The target was a GNAT family acetyltransferase from Lachnospiraceae, possibly one domain of the full protein: MMKAVRVTEEWQRAGVHYVRTQAMCLGFKIPLEGEFSDDTPEDEYILVMDGIYPVSTCRLHYLDEHTGKIERVATLESYRGKHYGQAGIIEAENWMREKGVTKIYINSRKAALGFYEKLGYTADFSQVSGSGEFECVMTEKELA

The starting design was a 63-residue minibinder: MSPRVRSVIRLMFRVAMELRGDEGRLFEWLLEVLEAALEEFPDDPEVRERRRQVRAQIARRAR

Modelled complex:
């Protein structure tokens, strides 16, 4: 059963680490030093579970009182295209909205643009970074 | 290895060994992470010892 939880316990944070290591470090060959270079104790996360198994995650970062970013979106390869990532983004948006956020940014890999566009994010092609499969386009969404 | 990456590995190890979540699956996932760490840091003695311990737990579970 799919369940998106707001990470509040150490085992849930360990689940976040598992998903990012599997999806990014083993899957995309990103060194551990690069993947975990900027997490802080204050970071907030959503963890998406399939029963007891962590399968997708994202990190919530607050730019100011009304503006946030969703970062480090990662889903296990075998769970992609099955709405687990979507459930995580929706719960992150709910949590950020509860805190007064009205605008969210996501720096999307180019290959993932369609996914975020279906969730209501609009791409700004004047803000492109990276290259190859890691080329990213900044997207934004106004929360109602 | 940076303190951040070492902290990540230590938390995962503690959760797997002490908190006993999904016992079998969690040990297998931790082993994969430790193998990734040893590819990046092949001589880290802490990671080598933790891999040995996790392999022992997986073997005990399989009996």
């Amino acid at each position: 059963m799919m369940k998106a939880v707001r990470v509040t316990e150490e085992w849930q944070r360990a689940g976040v680490h598992y998903v990012r290591t599997q999806a990014m470090c083993l899957g995309f060959k990103i060194p551990l030093e690069g993947e975990f270079s900027d997490d802080t104790p204050e970071d907030e996360y959503i963890l998406v579970m399939d029963g007891i198994y962590p399968v997708s995650t994202c990190r919530l970062h607050y730019l100011d009182e009304h503006t946030g970013k969703i970062e480090r979106v990662a889903t296990l390869e075998s769970y992609r295209g099955k709405h687990y990532g979507q459930a995580g983004i929706i719960e992150a948006e709910n949590w950020m909205r509860e805190k007064g956020v009205t605008k969210i940014y996501i720096n999307s890999r180019k290959a993932a643009l369609g996914f975020y566009e279906k969730l209501g994010y609009t791409a700004d092609f004047s803000q492109v970074s990276g290259s190859g499969e890691f080329e990213c386009v900044m997207t934004e969404k106004e929360l109602a | 290895m940076s303190p951040r990456v070492r902290s990540v590995i230590r938390l995962m190890f503690r959760v797997a060994m002490e908190l006993r979540g999904d016992e079998g699956r969690l040990f297998e996932w931790l082993l994969e992470v430790l193998e990734a760490a040893l590819e990046e840091f092949p001589d880290d003695p802490e990671v080598r010892e933790r891999r040995r311990q996790v392999r022992a737990q997986i073997a005990r579970r399989a009996r």

The site on the target comprised a helical stretch from Glu10 to Gln22, a second patch from Ile30 to Asp39, and Ile52, Tyr53 and Pro54 nearby. The binder faced it with two helices. All structures and changes in binding described here were computed from predicted interfaces, not measured. Each step was made on, and compared with, the current lead, initially the starting design. Changes always refer to binder residues.

Step 1 combined Met1Trp, Arg4His and Val5Lys. Met1 had grazed target Glu33, Arg4 had hydrogen-bonded to the backbone of target Ser37 and Asp39, and Val5 had rested on target Leu32 and Glu33. The variant ranked far lower, and no reliable binding pose emerged. Placing a charged lysine against a leucine may have contributed, although no change was tested alone.

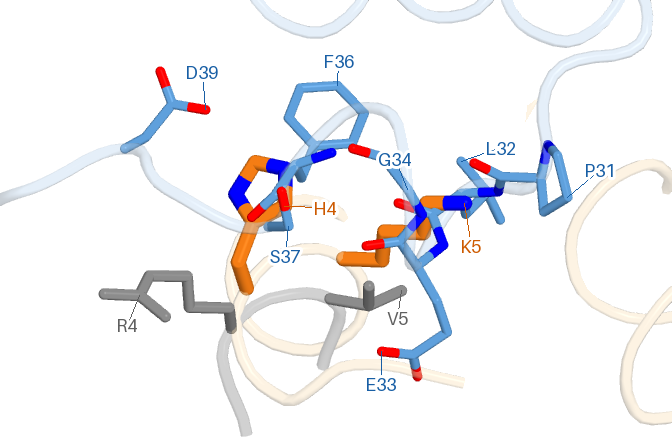
Arg4His and Val5Lys overlaid on the earlier pose near target Leu32, Glu33, Ser37 and Asp39, with old side chains gray, new ones orange and target residues blue. Dashes in these pictures mark polar contacts in a single prediction; only those that persist from model to model count as bonds in the text.

Step 2 introduced Val5Arg, Leu11Tyr and Trp29Tyr. Besides the Val5 contacts, these positions had provided packing by Leu11 on target Glu10 and Arg13, and by Trp29 on target Tyr18 and Pro54. The set was predicted to be strongly deleterious. The model could not place the binder with confidence; a charge at position 5 and a smaller ring at 29 were both plausible causes.

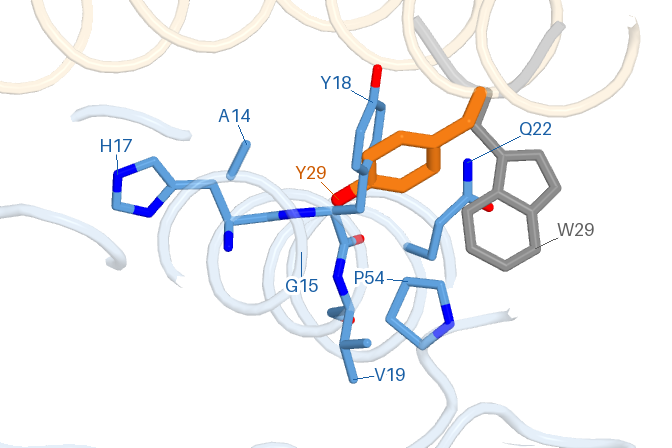
Trp29Tyr overlaid on the earlier pose, with target Ala14, Tyr18 and Pro54.

In step 3 the changes were Arg25Leu, Glu32Ala, Glu39Ala and Phe41Tyr. Arg25 had lain against target Tyr53, Glu32 had hydrogen-bonded to target Gln22, and Phe41 had touched target Glu33, while Glu39 had no stable partner. The modelled interface improved, and the variant became the current lead. Leu25 packed on both target Ile52 and Tyr53, Ala32 met target Tyr18, and Tyr41 added a hydrogen bond to target Glu33. These gains, largely nonpolar, probably outweighed the loss of the Gln22 bond and of a bond from binder Glu40 to the target Glu33 backbone.

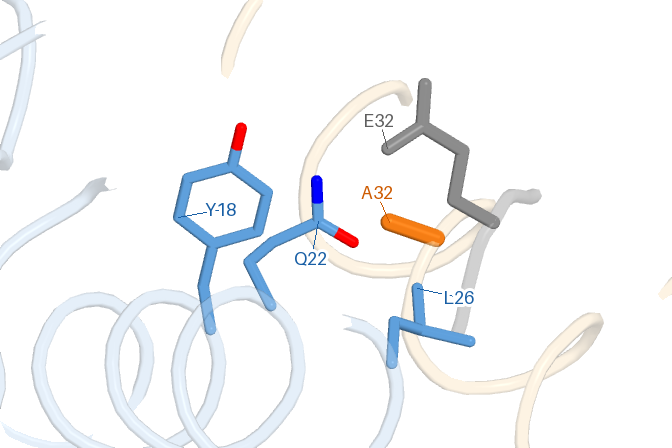
Glu32Ala, with target Tyr18, Gln22 and Leu26.

Step 4 made Arg20Asp, Asp22Leu and Leu30Ala, at two loop positions and one in the second helix, none previously in steady contact with the target. This was predicted to stabilize the complex substantially, and all three changes joined the current lead. Leu22 now packed on target Trp11 and Ile52, whereas Asp20 and Ala30 made no lasting contact and binder Ala36 lost its packing on target Leu26. Replacing a carboxylate with a leucine beside two hydrophobic side chains was the likeliest source of the gain, though indirect effects of the other changes could not be excluded.

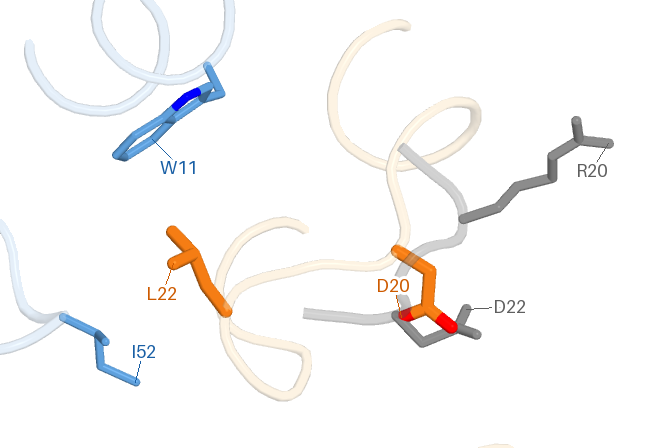
Asp22Leu and Arg20Asp near target Trp11 and Ile52, with the old binder overlaid on the new pose.

Step 5 tested Met1Ile, Leu22Tyr and Glu40Pro. Met1 had been marginal, Leu22 had bridged target Trp11 and Ile52, and Glu40 had packed on target Pro31 and Leu32, bonding to the latter's backbone. The modelled interface deteriorated sharply. Ile1 remained marginal, Tyr22 only brushed target Ile52, and Pro40 had no steady partner. The aromatic ring may have fitted poorly where leucine had sat, and proline may have distorted the end of the second helix.

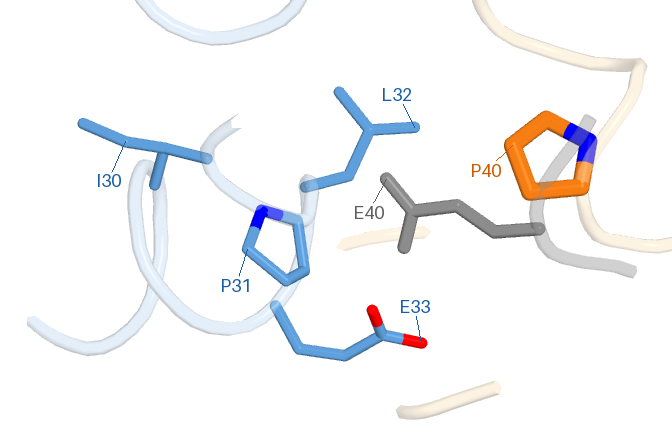
Glu40Pro, with target Pro31, Leu32 and Glu33.

Step 6 shortened three side chains through Val8Ala, Arg14Asn and Leu25Val. Val8 had contacted target His17 and Phe36, Arg14 had formed a salt bridge with target Glu10, and Leu25 had covered target Ile52 and Tyr53. By the model, the variant was much less likely to bind. Ala8 scarcely reached target His17, the salt bridge disappeared, and Val25 kept only target Ile52, which binder Leu22 lost. The smaller residues were apparently too short to fill the interface.

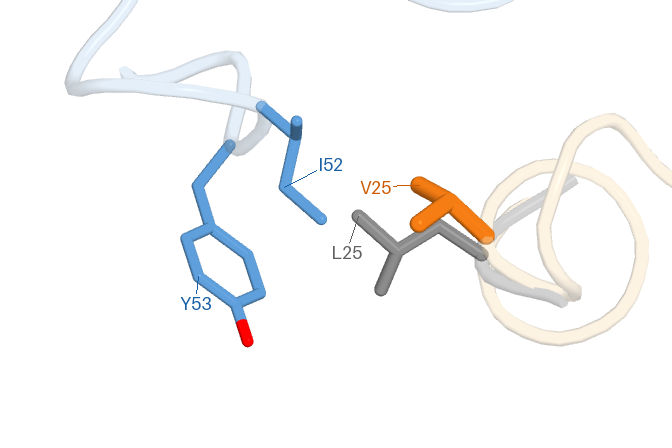
Leu25Val, with target Ile52 and Tyr53.

Step 7 comprised Met1Tyr, Val8Leu, Leu22Phe and Glu23Phe. Val8 and Leu22 had held their hydrophobic contacts, while Met1 and Glu23 had lightly touched target Glu33 and Ile52, respectively. The design ranked far below the current lead. Tyr1 packed on target Leu32 and Glu33, and Leu8 retained target His17 and Phe36, but neither phenylalanine engaged the target steadily. As with tyrosine, an aromatic residue at 22 seemed unable to reproduce the fit of leucine.

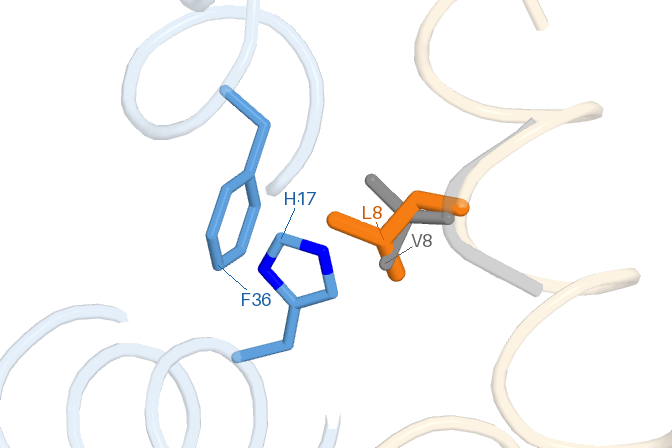
Val8Leu, with target His17 and Phe36.

Step 8 brought together Leu11Trp, Leu19Ala, Ala36Leu and Glu40Gln. Leu11 had packed on target Arg13 and Ala14, Leu19 on target Trp11, and Glu40 on target Pro31 and Leu32; Ala36 had just reached target Thr21 and Leu32. The combination was predicted to be deleterious. Binder Trp11 extended to target Glu10 and His17, Leu36 packed on target Thr21, Cys25 and Leu26, and Gln40 kept the backbone bond. However, Ala19 lost target Trp11 and Leu22 lost target Ile52, suggesting that added bulk elsewhere did not compensate for weaker loop packing.

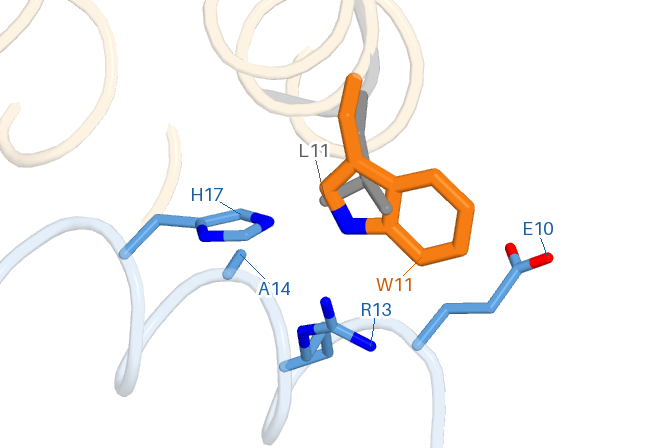
Binder Leu11Trp, with target Glu10, Arg13, Ala14 and His17.

Step 9 consisted of Leu19Met, Glu23Tyr, Ala32Arg and Ala37Gly. Leu19 and Ala32 had rested on target Trp11 and Tyr18, and Glu23 and Ala37 had skimmed target Ile52 and Leu32, respectively. The changes were predicted to destabilize the complex greatly. Met19 preserved its contact, Tyr23 made none, and Arg32 gained packing and a hydrogen bond to target Gln22. Those contacts did little to explain the result, but Leu22 again lost target Ile52, and glycine may have loosened the helix.

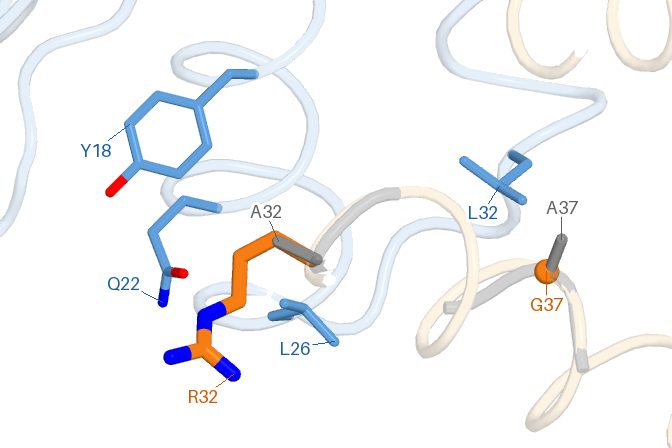
Ala32Arg and Ala37Gly, with target Tyr18, Gln22, Leu26 and Leu32.

Step 10 applied Ser2His, Val5His, Leu11Ile and Val33Met. Ser2 had hydrogen-bonded to target Glu33, Val5 had packed on target Leu32 and Glu33, Leu11 on target Arg13 and Ala14, and Val33 on target Thr21. The variant fell far down the ranking and had no dependable pose. Larger side chains at the two valine positions may have prevented close approach.

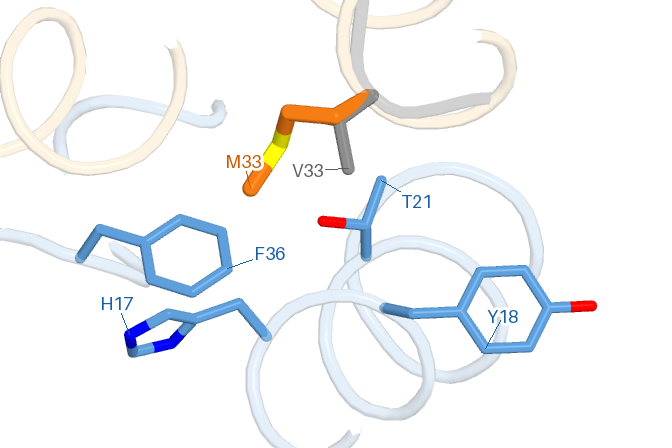
Val33Met, with target His17, Tyr18, Thr21 and Phe36.

Step 11 altered the first helix with Leu11Val, Met12Phe and Arg14Glu. Leu11 and Met12 had together covered target Arg13, Ala14 and His17, and Arg14 had paired with target Glu10. The predicted effect was severely deleterious, leaving the binder's placement uncertain. Charge reversal could have turned the salt bridge into a repulsion, and a rigid phenylalanine might not have fitted the space occupied by flexible methionine.

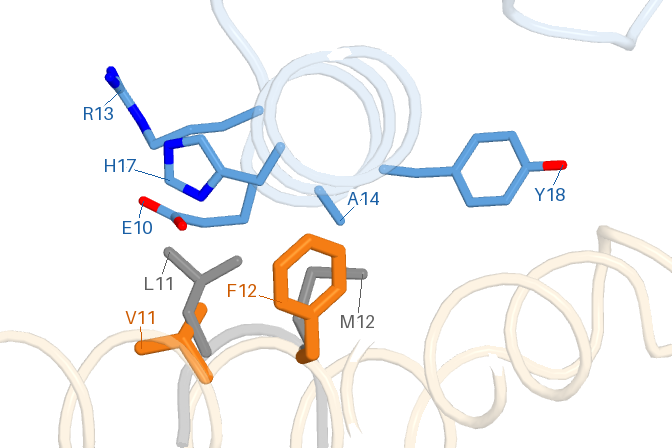
Met12Phe and Leu11Val, with target Glu10, Arg13, Ala14 and His17.

Step 12 combined Ser2Asn, Arg4Glu and Glu40Asp. The original residues had hydrogen-bonded to target Glu33, the Ser37 and Asp39 backbone, and the Leu32 backbone, respectively. The set was predicted to be neutral, and the current lead was retained. Asn2 merely packed on target Glu33, Glu4 lay against target Phe36 and Ser37 near the like-charged Asp39, and Asp40 kept its bond. The lost hydrogen bonds appeared to matter little, perhaps because water competes for such polar groups.

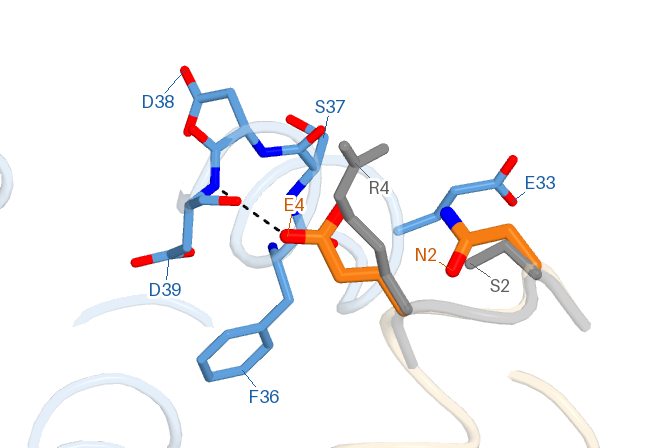
Arg4Glu and Ser2Asn, with target Glu33, Phe36, Ser37 and Asp39.

In step 13, Met12Ile, Leu26Tyr, Ala37Gln and Tyr41Trp were introduced. Met12 had packed on target Ala14 and His17, and Tyr41 had bonded to target Glu33; Leu26 and Ala37 had only grazed target Trp11 and Leu32. The modelled interface deteriorated markedly. Ile12 kept its partners, and Tyr26 and Gln37 packed more fully, but Trp41 disengaged and binder Val15 lost target Glu10. These contacts did not clearly account for so large a decline.

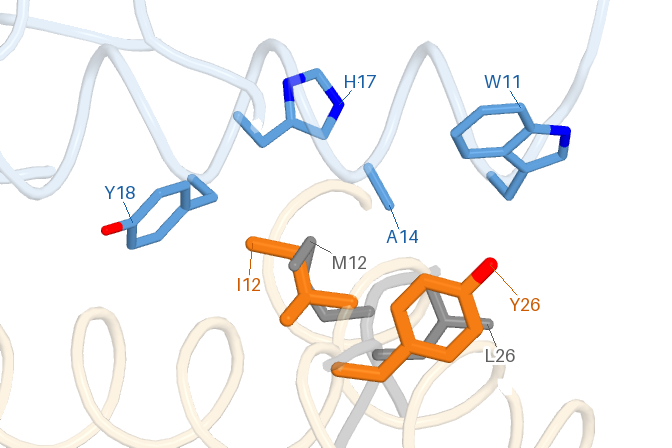
Met12Ile and Leu26Tyr, with target Trp11, Ala14, His17 and Tyr18.

Step 14 tested Leu11Met, Ala36Ile and Tyr41Ile. Leu11 had lain on target Arg13 and Ala14, Ala36 had lightly touched target Thr21 and Leu32, and Tyr41 had bonded to target Glu33. The variant ranked about level with the current lead and was not adopted. Met11 kept the same partners, Ile36 packed on target Thr21, Leu26 and Leu32, and Ile41 made no steady contact. Either the Tyr41 bond was dispensable or the new hydrophobic packing offset its loss.

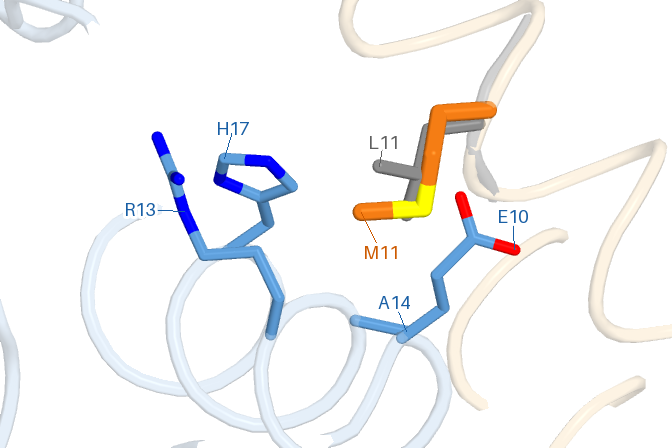
Leu11Met, with target Glu10, Arg13, Ala14 and His17.

Step 15 made Arg4Asn, Leu26Ile and Glu40Arg. Arg4 and Glu40 had both bonded to target backbone, and Leu26 had brushed target Trp11. By the model, binding was about as likely as before, so the current lead stood. Asn4 retained the bond to target Ser37, Ile26 stayed marginal, and Arg40 formed a salt bridge with target Glu33, to which binder Ser2 no longer bonded. One polar interaction seemed able to substitute for another here.

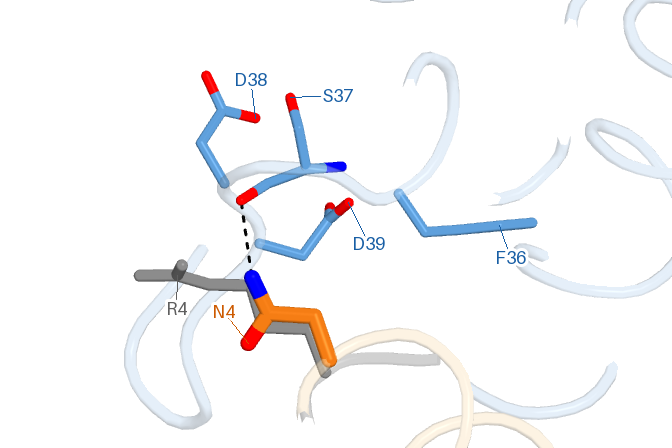
Arg4Asn, with target Phe36, Ser37, Asp38 and Asp39.

Step 16 involved Ser2Asn, Arg4Gln and Leu25Phe. Ser2 had bonded to target Glu33, Arg4 to target Ser37 and Asp39, and Leu25 had packed on target Ile52 and Tyr53. The design ranked lower. Asn2 still touched target Glu33, Gln4 kept the Ser37 bond, and Phe25 retained both partners, but Leu22 lost target Ile52 and Tyr41 left target Glu33. Because Ser2Asn and other changes at position 4 had been tolerated, crowding by the phenylalanine was the more probable cause.

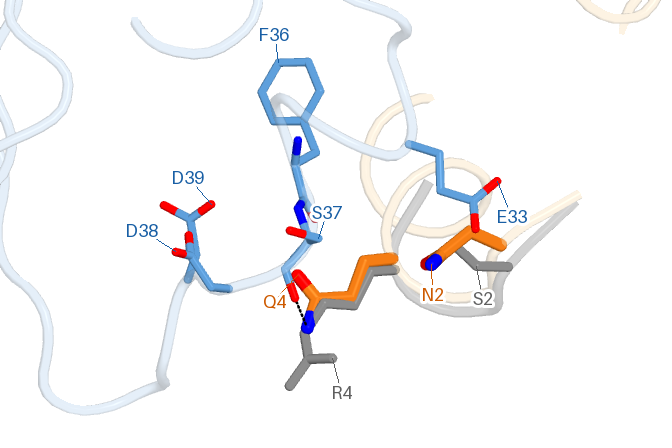
Arg4Gln and Ser2Asn, with target Glu33, Ser37 and Asp39.

Step 17 comprised Val5Asn, Leu19Phe, Trp29Phe and Ala36Met. Val5 had packed on target Leu32 and Glu33, Leu19 on target Trp11, and Trp29 across target Trp11, Ala14, Gly15, Tyr18 and Pro54; Ala36 had made only slight contact. A large destabilization was predicted, and no pose could be assigned confidently. Phenylalanine probably could not span the surface covered by tryptophan, and polar asparagine may have suited target Leu32 poorly.

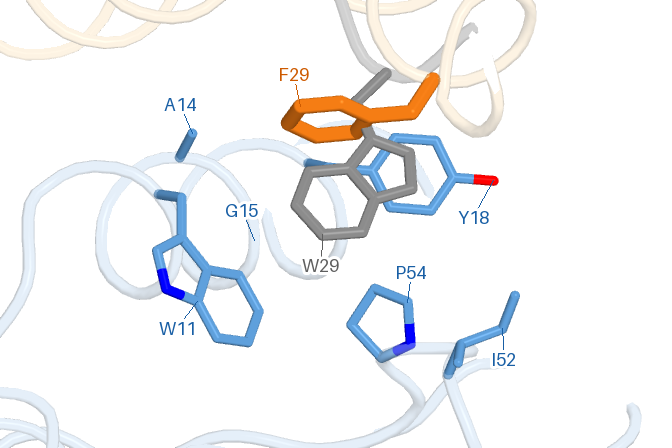
Trp29Phe overlaid on the earlier pose, with target Trp11, Ala14, Gly15, Tyr18 and Pro54.

The best design overall was that of step 4, carrying Arg20Asp, Asp22Leu, Arg25Leu, Leu30Ala, Glu32Ala, Glu39Ala and Phe41Tyr. It ranked far above the start and had a confidently predicted interface: MSPRVRSVIRLMFRVAMELDGLEGLLFEWALAVLEAALAEYPDDPEVRERRRQVRAQIARRAR

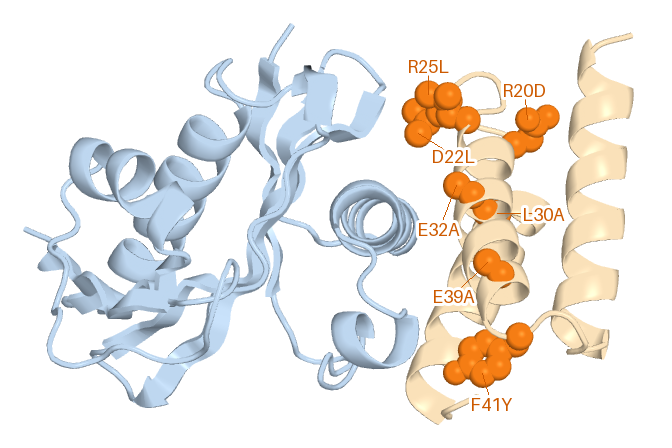
The final complex, with the target pale blue, the binder pale orange and side chains differing from the start as orange spheres.

Taken together, the predictions favored closely fitted hydrophobic packing around target Trp11, Tyr18, Ile52, Tyr53 and Pro54. In the binder this meant leucines at 19, 22 and 25, tryptophan at 29 and a small alanine at 32. Every variant that weakened the contact between binder position 22 and target Ile52 ranked lower. Along the rest of the interface, the model favored keeping valines at 5, 8, 15 and 33, leucine or methionine at 11, methionine at 12, and arginine at 14 opposite target Glu10. Binder positions 2, 4, 40 and 41, facing the acidic stretch from target Glu33 to Asp39, were more permissive.

The predictions argued against polar or charged replacements for Val5, which always coincided with loss of a reliable pose, and against aromatic residues at 22 or 25, smaller rings at 29, removal of the positive charge at 14, and proline or glycine in the second helix. Because changes were always made in groups, each of these preferences remained an inference.